# Mutational analysis of a minibinder against N-acetylmuramoyl-L-alanine amidase

A loop tyrosine, offering both an aromatic face and a hydroxyl group, distinguished the binding site on N-acetylmuramoyl-L-alanine amidase, an enzyme that cleaves bacterial peptidoglycan. All structures were computed, and each effect was inferred by comparing predicted interfaces rather than measured.

Target sequence: MPNKTGPQRYPGASRDRWYQDDFGGRAMEVNVVVLHTTEGRSLPDYQGGALAPNLTAVPDPAAKKLKWYQHFDIDVSSRALRNKLGGVETNTLNVCQAELVGTCDPKTHAKWKDAGKAHIYWPQAPEWALLGVARFLAWMHIEHDVPLRGPTLWPAYPKSYGNEGGQRMSGAKWNGFKGVCGHMHVPENAHGDPGAVDFDRLIKLAKAALEE

Starting binder: SEEEIYRALKAAFDFLMKDGTEGELRQFENDLLEALSKVAPDSPEAKAARRELKESLGGAEADARIEDVYRRRR

Co-folded model of the target and the binder:
């Protein structure tokens, strides 16, 4: 039986948007974090929870912090990715899903910048936002044994969409994968988030956070 | 026909991939899922939408989302 080992709640995360009671998932033993971007500027409603990840990070630029919302226990499968019956297990075996409020798309970034709308463009995220994600990854490493490593290739959206960027794992590679990746790396999926995130910097910050 | 509807949906998808944003593409996908909640599953509209969703979301995610729509609508 997969066991829900370790703490199931990220310290400080709000449960004001708790979806597990209505949308339950399968118990897991997580060893992968998949990062997504929401492509919006505020906490999504996720169609009442039907599309919700395990956690959502909402930037607070004034405080220079991420506010985390948790929707499911760490070791309960969420709804941001779904498995096909008989396909590759992309969600319900070992994966924690985290959504980052903001955009990976340079066109969206340009439009919001031109309109004077505050947002995070994750490929150029400010250090405090990256640190917020890094601390979450460090916690997942300490408490759930998620390796602080991942794929080397992080192409920008739209090249990251589908299979054009060359970054998307085969089913065989995915079945052996443990660590951190983006939605754009997951097989049998097409979305290109989180794009050209500075993954090397993110992991460096996460490793540094282990020493705190 | 199913094929004519699919070709129109694919043209919209191709336009969004070329000239749109990731957010607009996600809205297109959500609009197709909403349409599936309203039309008969064996209709040409439903068949075309499911075909396009597999291209847009990928096979695993599309199948799961489509099943979710049908389960919720009963």
């Amino acid at each position: 039986m997969p066991n829900k080992t370790g703490p199931q709640r990220y310290p400080g995360a709000s449960r004001d948007r708790w979806y597990q009671d209505d949308f339950g998932g399968r118990a897991m033993e997580v060893n992968v974090v998949v990062l997504h971007t929401t492509e919006g500027r505020s906490l999504p409603d996720y169609q009442g929870g039907a599309l919700a990840p395990n956690l959502t990070a909402v930037p607070d630029p004034a405080a220079k912090k991420l506010k985390w919302y948790q929707h499911f226990d760490i070791d309960v499968s969420s709804r941001a990715l779904r498995n096909k019956l008989g396909g590759v297990e992309t969600n319900t075996l070992n994966v924690c899903q985290a959504e980052l409020v903001g955009t990976c798309d340079p066109k969206t970034h340009a439009k919001w910048k031109d309109a004077g709308k505050a947002h995070i463009y994750w490929p150029q995220a400010p250090e405090w936002a990256l640190l917020g994600v890094a601390r979450f990854l460090a916690w997942m490493h300490i408490e759930h044994d998620v390796p602080l490593r991942g794929p080397t290739l992080w192409p920008a959206y739209p090249k990251s969409y589908g299979n054009e960027g060359g970054q998307r794992m085969s089913g065989a590679k995915w079945n052996g994968f443990k660590g951190v990746c983006g939605h754009m790396h997951v097989p049998e999926n097409a979305h290109g988030d989180p794009g050209a995130v500075d993954f090397d910097r993110l992991i460096k910050l996460a490793k540094a956070a282990l020493e705190e | 026909s199913e094929e004519e509807i699919y070709r129109a949906l694919k043209a919209a998808f191709d336009f969004l991939m070329k000239d749109g944003t990731e957010g607009e593409l996600r809205q297109f996908e959500n609009d197709l899922l909403e349409a599936l909640s309203k039309v008969a599953p064996d209709s040409p509209e439903a068949k075309a939408a499911r075909r396009e969703l597999k291209e847009s979301l990928g096979g695993a995610e599309a199948d799961a989302r489509i099943e979710d729509v049908y389960r919720r609508r009963r």

The 74-residue binder met this tyrosine, target Tyr161, with its first three helices, while its fourth lay along target loops around Arg82 and Glu188. Each mutant was built on and compared with the best design so far, termed the reference.

## 1. M17F+L57Q+A64N

The predicted affinity of M17F+L57Q+A64N was far lower than that of the reference. Binder Phe17 still rested against target Tyr161, but Gln57 lost the leucine's contacts with target Ala190 and His191, bonding to target Arg82 instead. Asn64 made no stable contact, and the binder shifted, possibly for want of the leucine anchor.

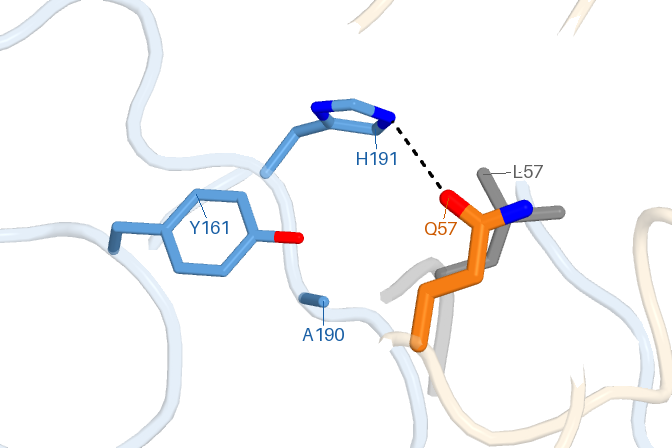
L57Q near target Tyr161, Ala190 and His191, with the old side chain gray, the new orange and target residues blue. Only one of the repeated predictions is pictured each time, with dashes for its possible hydrogen bonds; some don't hold up in repeat predictions, and the text doesn't count them.

## 2. E55F+G58M+A64N

Once E55F+G58M+A64N was introduced, the design became a weaker binder in the model. Binder Met58 reached target Asn189 and Ala190, which glycine had only grazed, and Asn64 bonded to target Arg82. However, Phe55 lost its backbone bond to target Tyr161, and binder Leu57 its bond to Ala190, suggesting that the added bulk disturbed the main chain.

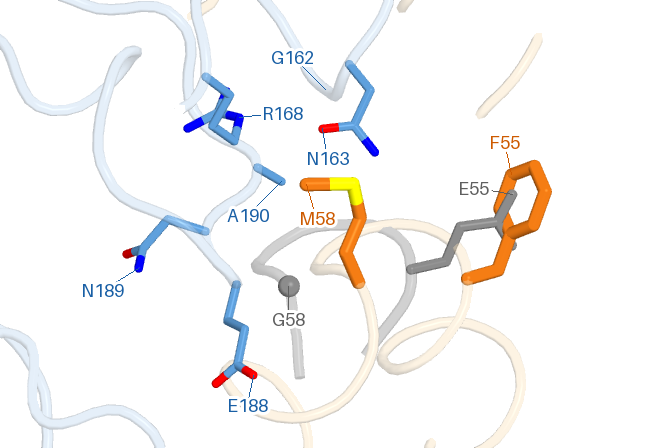
G58M and E55F, with target Arg168, Asn189 and Ala190.

## 3. D19E+A60S+E61F

Under D19E+A60S+E61F, the computed affinity moved sharply downward. Phe61, in the fourth helix, could not reproduce the glutamate's hydrogen bond to target His183, and Ser60 left target Glu188 for Lys84. Binder Glu19 remained peripheral. An aromatic ring probably suited these polar loops poorly.

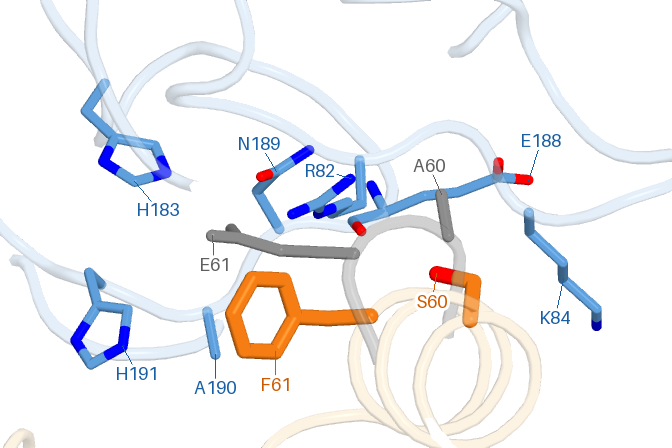
E61F and A60S near target Lys84, His183 and Glu188.

## 4. E24Y+R26N+E55V

In terms of predicted binding, E24Y+R26N+E55V was a large step backward, and the binder could not be placed reliably. In the second helix, Glu24 had paired with target Lys111, while Arg26 had paired with target Asp193 and bonded to the Thr37 backbone. Neutral replacements could supply neither salt bridge. Binder Glu55 had bonded only through its backbone.

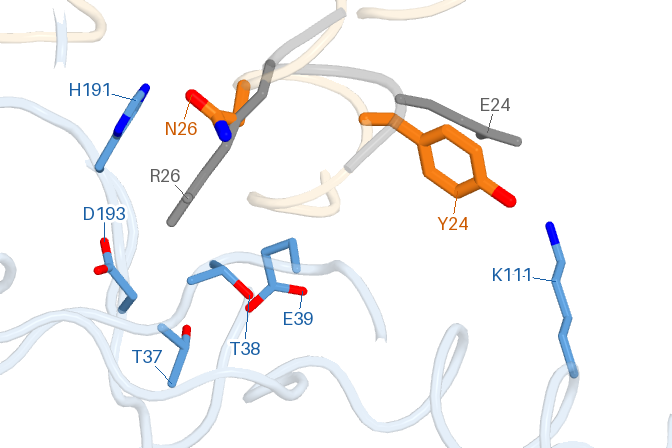
R26N and E24Y laid onto the earlier pose, near target Thr37, Lys111 and Asp193.

## 5. M17F+R26Q+E29Q

Benchmarked against the reference, M17F+R26Q+E29Q ranked far lower for predicted binding, with no dependable binding mode. Binder Met17 had touched target Tyr161, and Glu29 had bonded to target His191. Glutamine can form hydrogen bonds, but at position 26 it lacked the charge to complement target Glu39 and Asp193, a plausible cause of the decline.

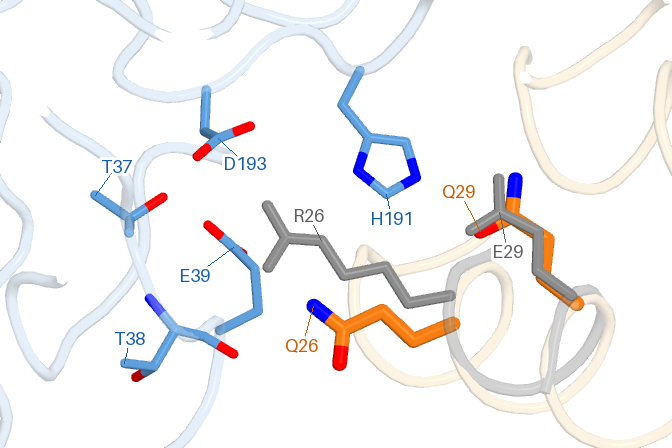
R26Q and E29Q laid onto the earlier pose, near target Glu39, His191 and Asp193.

## 6. M17R+A60S+E61Q

With M17R+A60S+E61Q, the binder was expected to bind more tightly. Arg17, in the first helix, preserved contact with target Tyr161 and added a salt bridge to Glu164. Binder Ser60 held target Glu188 and gained a bond to the Lys84 backbone. Gln61 exchanged target His183 for backbone bonds to Ala80, Arg82 and Glu188; its amide, unlike a carboxylate, can donate to carbonyls. The contributions could not be separated, and all three mutations entered the reference.

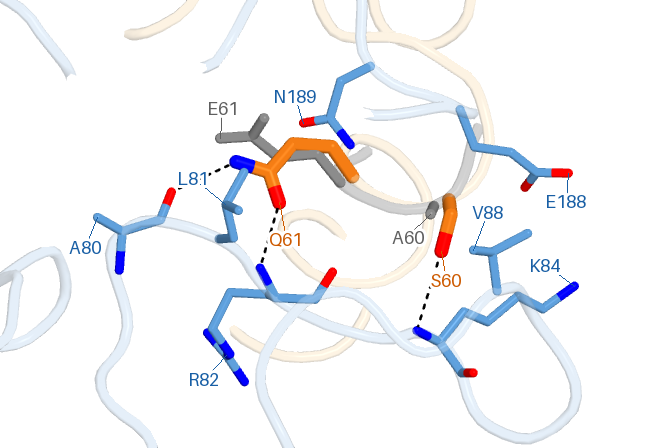
E61Q and A60S among target Ala80, Arg82, Lys84 and Glu188.

## 7. F13Y+S56E+Q61A

The modelled affinity of F13Y+S56E+Q61A fell far below that of the new reference, and its placement was uncertain. Alanine removed the amide through which binder Gln61 had engaged target Ala80 and Arg82. Binder Phe13 and Ser56 had both adjoined target Tyr161, where an extra hydroxyl and charge may also have been unwelcome.

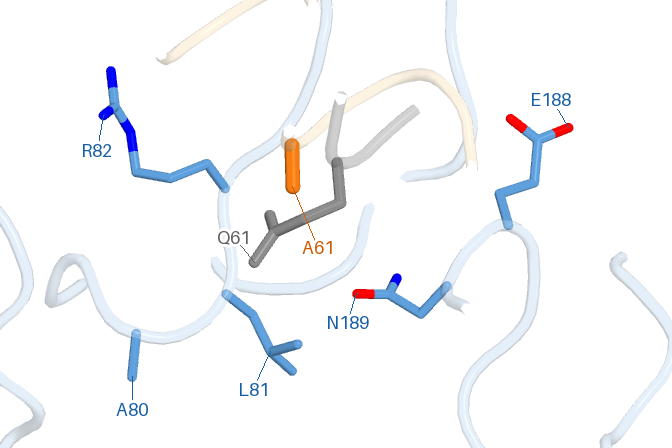
Q61A laid onto the earlier pose, near target Ala80, Arg82 and Glu188.

## 8. T21H+G58I+G59K

Introducing T21H+G58I+G59K produced a much weaker predicted binder that could not be positioned with confidence. Binder Thr21 had leaned on target Lys107. The glycines, where the fourth helix began, had scarcely met target Glu188, so their value may have lain in allowing the chain to turn.

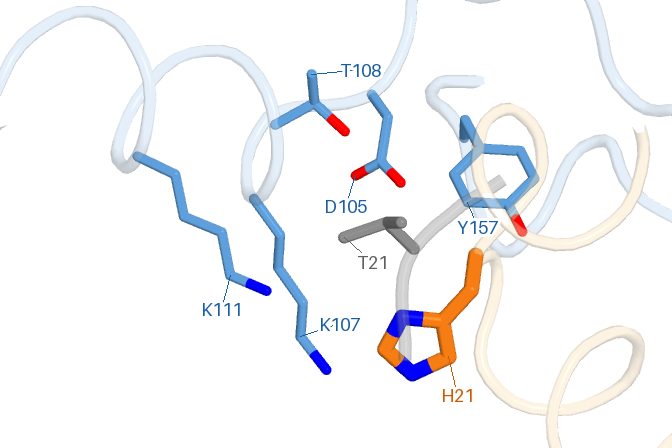
T21H laid onto the earlier pose, near target Lys107 and Lys111.

## 9. R26Y+G58A+E67R

Under R26Y+G58A+E67R, predicted affinity dropped steeply, leaving no trustworthy complex. Tyrosine retained bulk at binder position 26 but could not form the salt bridge to target Asp193. Binder Gly58 and Glu67 had made only marginal contacts, which pointed toward the arginine without isolating it.

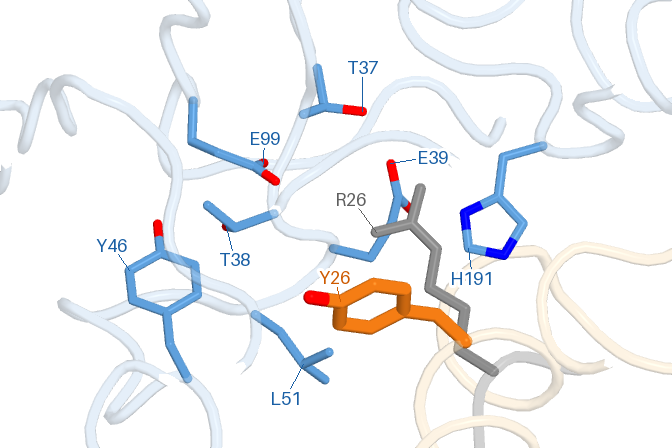
R26Y near target Thr37, Glu39 and His191.

## 10. E22A+N30R+A64G

For predicted binding, E22A+N30R+A64G was an improvement over the reference. Ala22, in the second helix, kept the glutamate's contacts with target Glu39, Asp105 and Tyr157, including the backbone bond to Asp105. It gave up a hydrogen bond to Tyr157 but removed a negative charge beside target Asp193, perhaps relieving repulsion. Binder Arg30 only brushed the target, and Gly64 loosened contact with target Arg82 and Asn83. All three were carried forward.

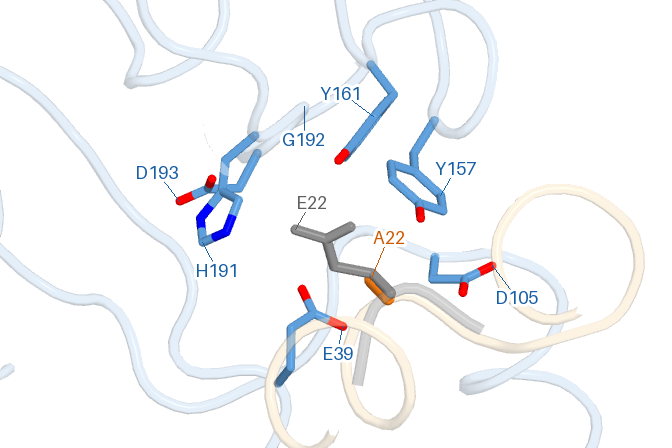
E22A among target Glu39, Asp105, Tyr157 and Asp193.

## 11. E24Y+D68Q+R71Q

Against the updated reference, E24Y+D68Q+R71Q ranked far lower for computed binding and lacked a reliable orientation. Binder Glu24 had paired with target Lys111, and Asp68 with target Arg79 and Arg82. Losing these acids apparently outweighed any benefit of removing binder Arg71 from beside the like-charged Arg82.

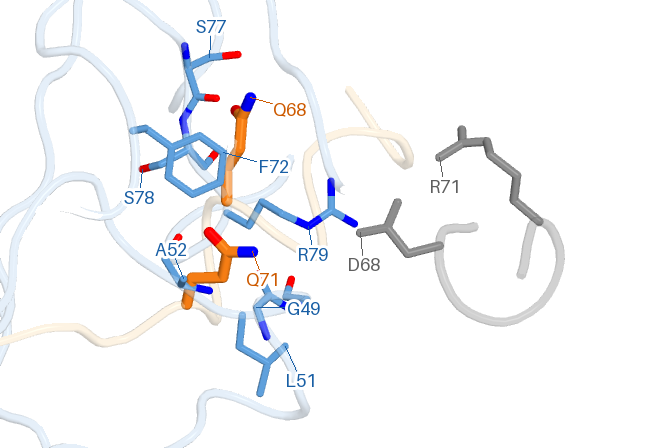
D68Q and R71Q laid onto the earlier pose, near target Leu51 and Arg79.

## 12. F13H+L57M+G59P

With F13H+L57M+G59P, the binder was expected to bind less tightly. Binder His13 added a hydrogen bond to target Tyr161, and Pro59 settled against target Lys84 and Glu188. Met57, however, lost the leucine's hold on target Ala190 and His191, and the binder moved. As with glutamine, an unbranched chain seemed to fit this position less well.

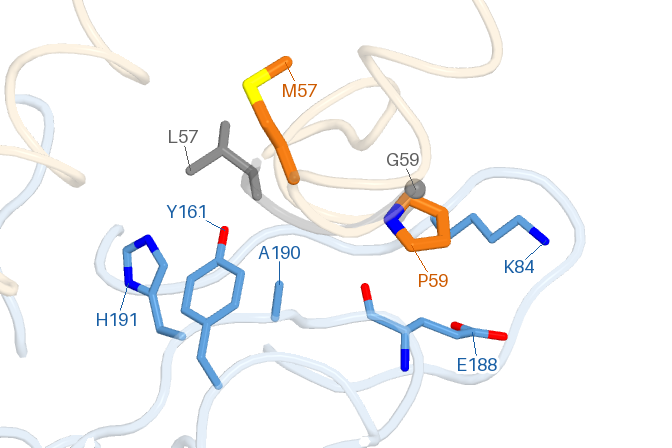
L57M and G59P near target Lys84, Glu188, Ala190 and His191.

## 13. G59P+D63E+R65Y

The predicted affinity of G59P+D63E+R65Y was about the same as that of the reference, which was retained. Binder Pro59 again met target Lys84 and Glu188, and Glu63 added a bond to the target Leu85 backbone. Tyr65 preserved the arginine's contacts without its charge near target Arg82. These gains may have been offset by binder Gln61 losing its bonds to Arg82 and Glu188.

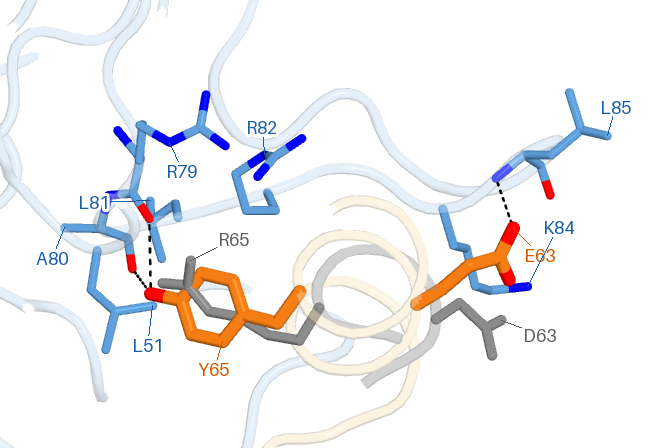
R65Y and D63E near target Leu51, Arg82, Lys84 and Leu85.

## 14. L25I+G59L+R71K

Once L25I+G59L+R71K was introduced, the design became a far weaker binder in the model. Ile25, branched closer to the second helix's backbone, only skimmed target Tyr161, which leucine had pressed against. Binder Leu59 and Lys71 made little or no contact. The binder shifted, and Phe13 and Ser56 also released Tyr161, suggesting that these contacts depended on one another.

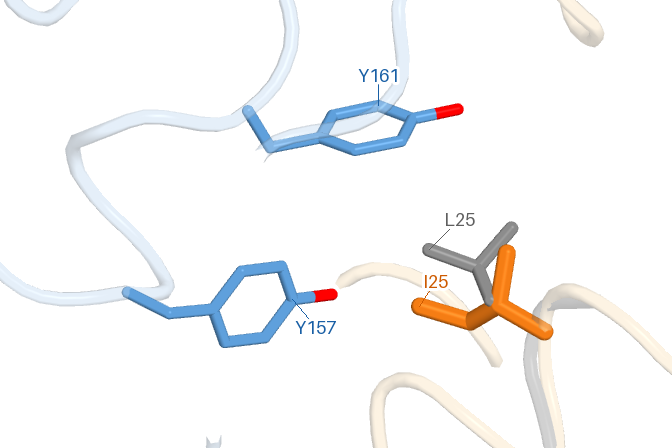
L25I beside target Tyr157 and Tyr161.

## 15. F13A+R17K+R26I

Under F13A+R17K+R26I, computed affinity moved far downward. Binder Ala13 no longer reached target Tyr161, and Lys17 hardly did so, also losing the Glu164 salt bridge despite its charge. Ile26 kept only the contact with target Glu39. Both the aromatic and the acidic patch were thus left poorly engaged.

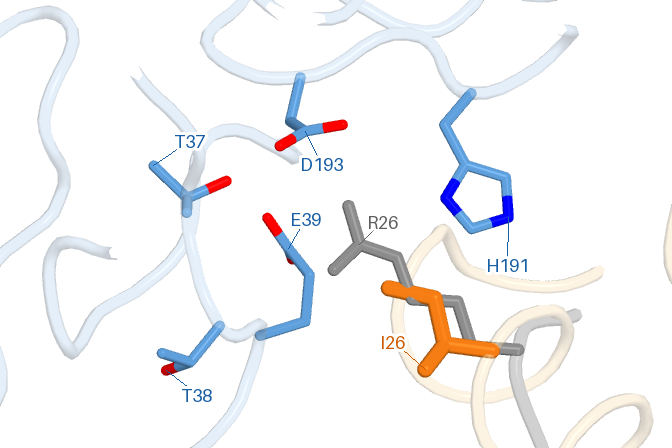
R26I near target Thr37, Glu39, His191 and Asp193.

## 16. T21N+R26T+G58M

In predicted binding, T21N+R26T+G58M was a major step backward, with no credible placement. Binder Thr21 had rested on target Lys111, and Met58 again enlarged the loop before the fourth helix. Threonine at position 26 was short and neutral, and presumably could not span target Thr37 and Asp193 as arginine had.

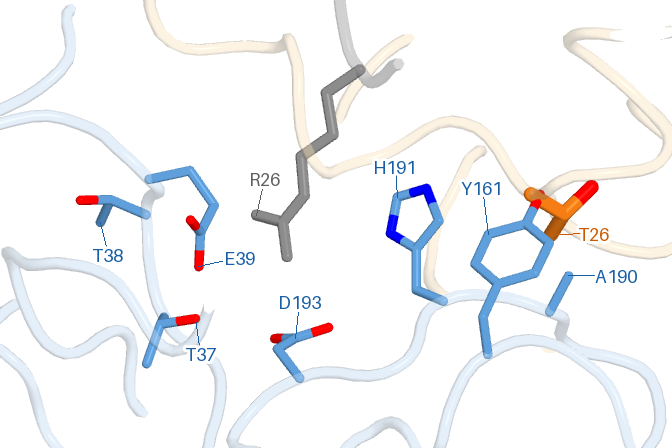
R26T laid onto the earlier pose, near target Thr37, Glu39 and Asp193.

## 17. S60Q+Q61D+E67N

Compared with the reference, S60Q+Q61D+E67N ranked far lower for predicted binding. Binder Gln60 left target Glu188 for Asn83, while Asp61, shorter and unable to donate side-chain hydrogen bonds, abandoned the target Ala80 and Arg82 backbone for Asn91. Position 67 stayed clear of the target. The binder shifted, and its Arg17 lost the salt bridge to target Glu164.

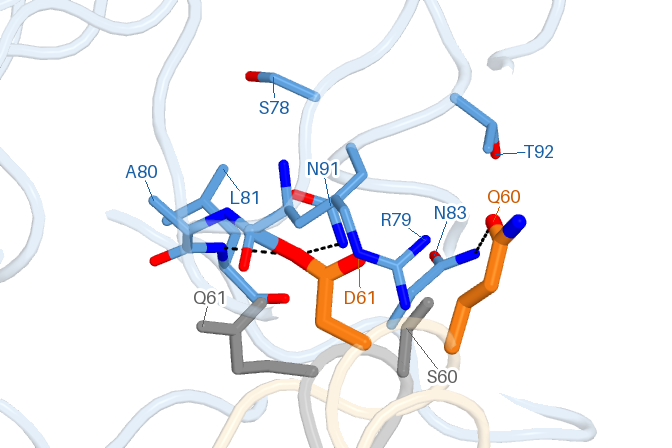
Q61D and S60Q, with the old binder laid onto the new pose, near target Ala80, Asn83 and Asn91.

## Requirements of the site

The best design was mutant 10, carrying M17R+E22A+N30R+A60S+E61Q+A64G. Its interface was modelled confidently, and its predicted binding far exceeded that of the starting design.

Final binder: SEEEIYRALKAAFDFLRKDGTAGELRQFERDLLEALSKVAPDSPEAKAARRELKESLGGSQADGRIEDVYRRRR

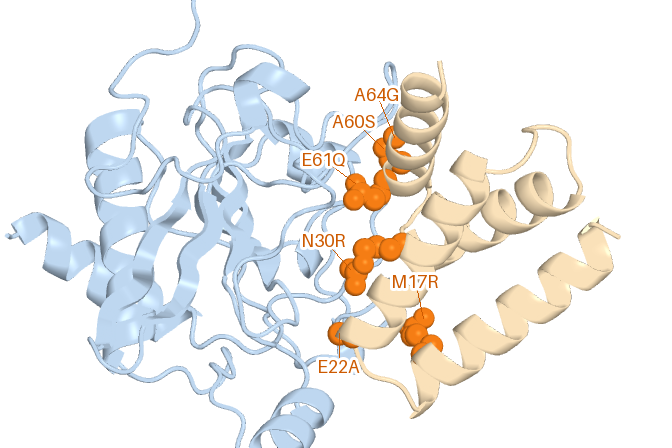
The final complex, with the target pale blue, the binder pale orange and altered side chains as orange spheres.

Because mutations always came in groups, preferences at single positions remained inferences. The predictions favored surrounding target Tyr161 with binder Phe13, Leu25 and Arg17, the last also reaching Glu164. The acidic patch around target Asp193 appeared to want arginine at binder position 26 and a small, neutral residue at 22, while target Lys111, Arg79 and Arg82 were complemented by binder Glu24 and Asp68. Binder Leu57 suited target Ala190 and His191, and a small residue at 60 with glutamine at 61 suited the neighboring loop backbones.

The predictions disfavored mutants that replaced binder Arg26, Leu57 or Phe13, enlarged Gly58, neutralized the paired acids, or placed an aromatic, acidic or very short side chain at position 61.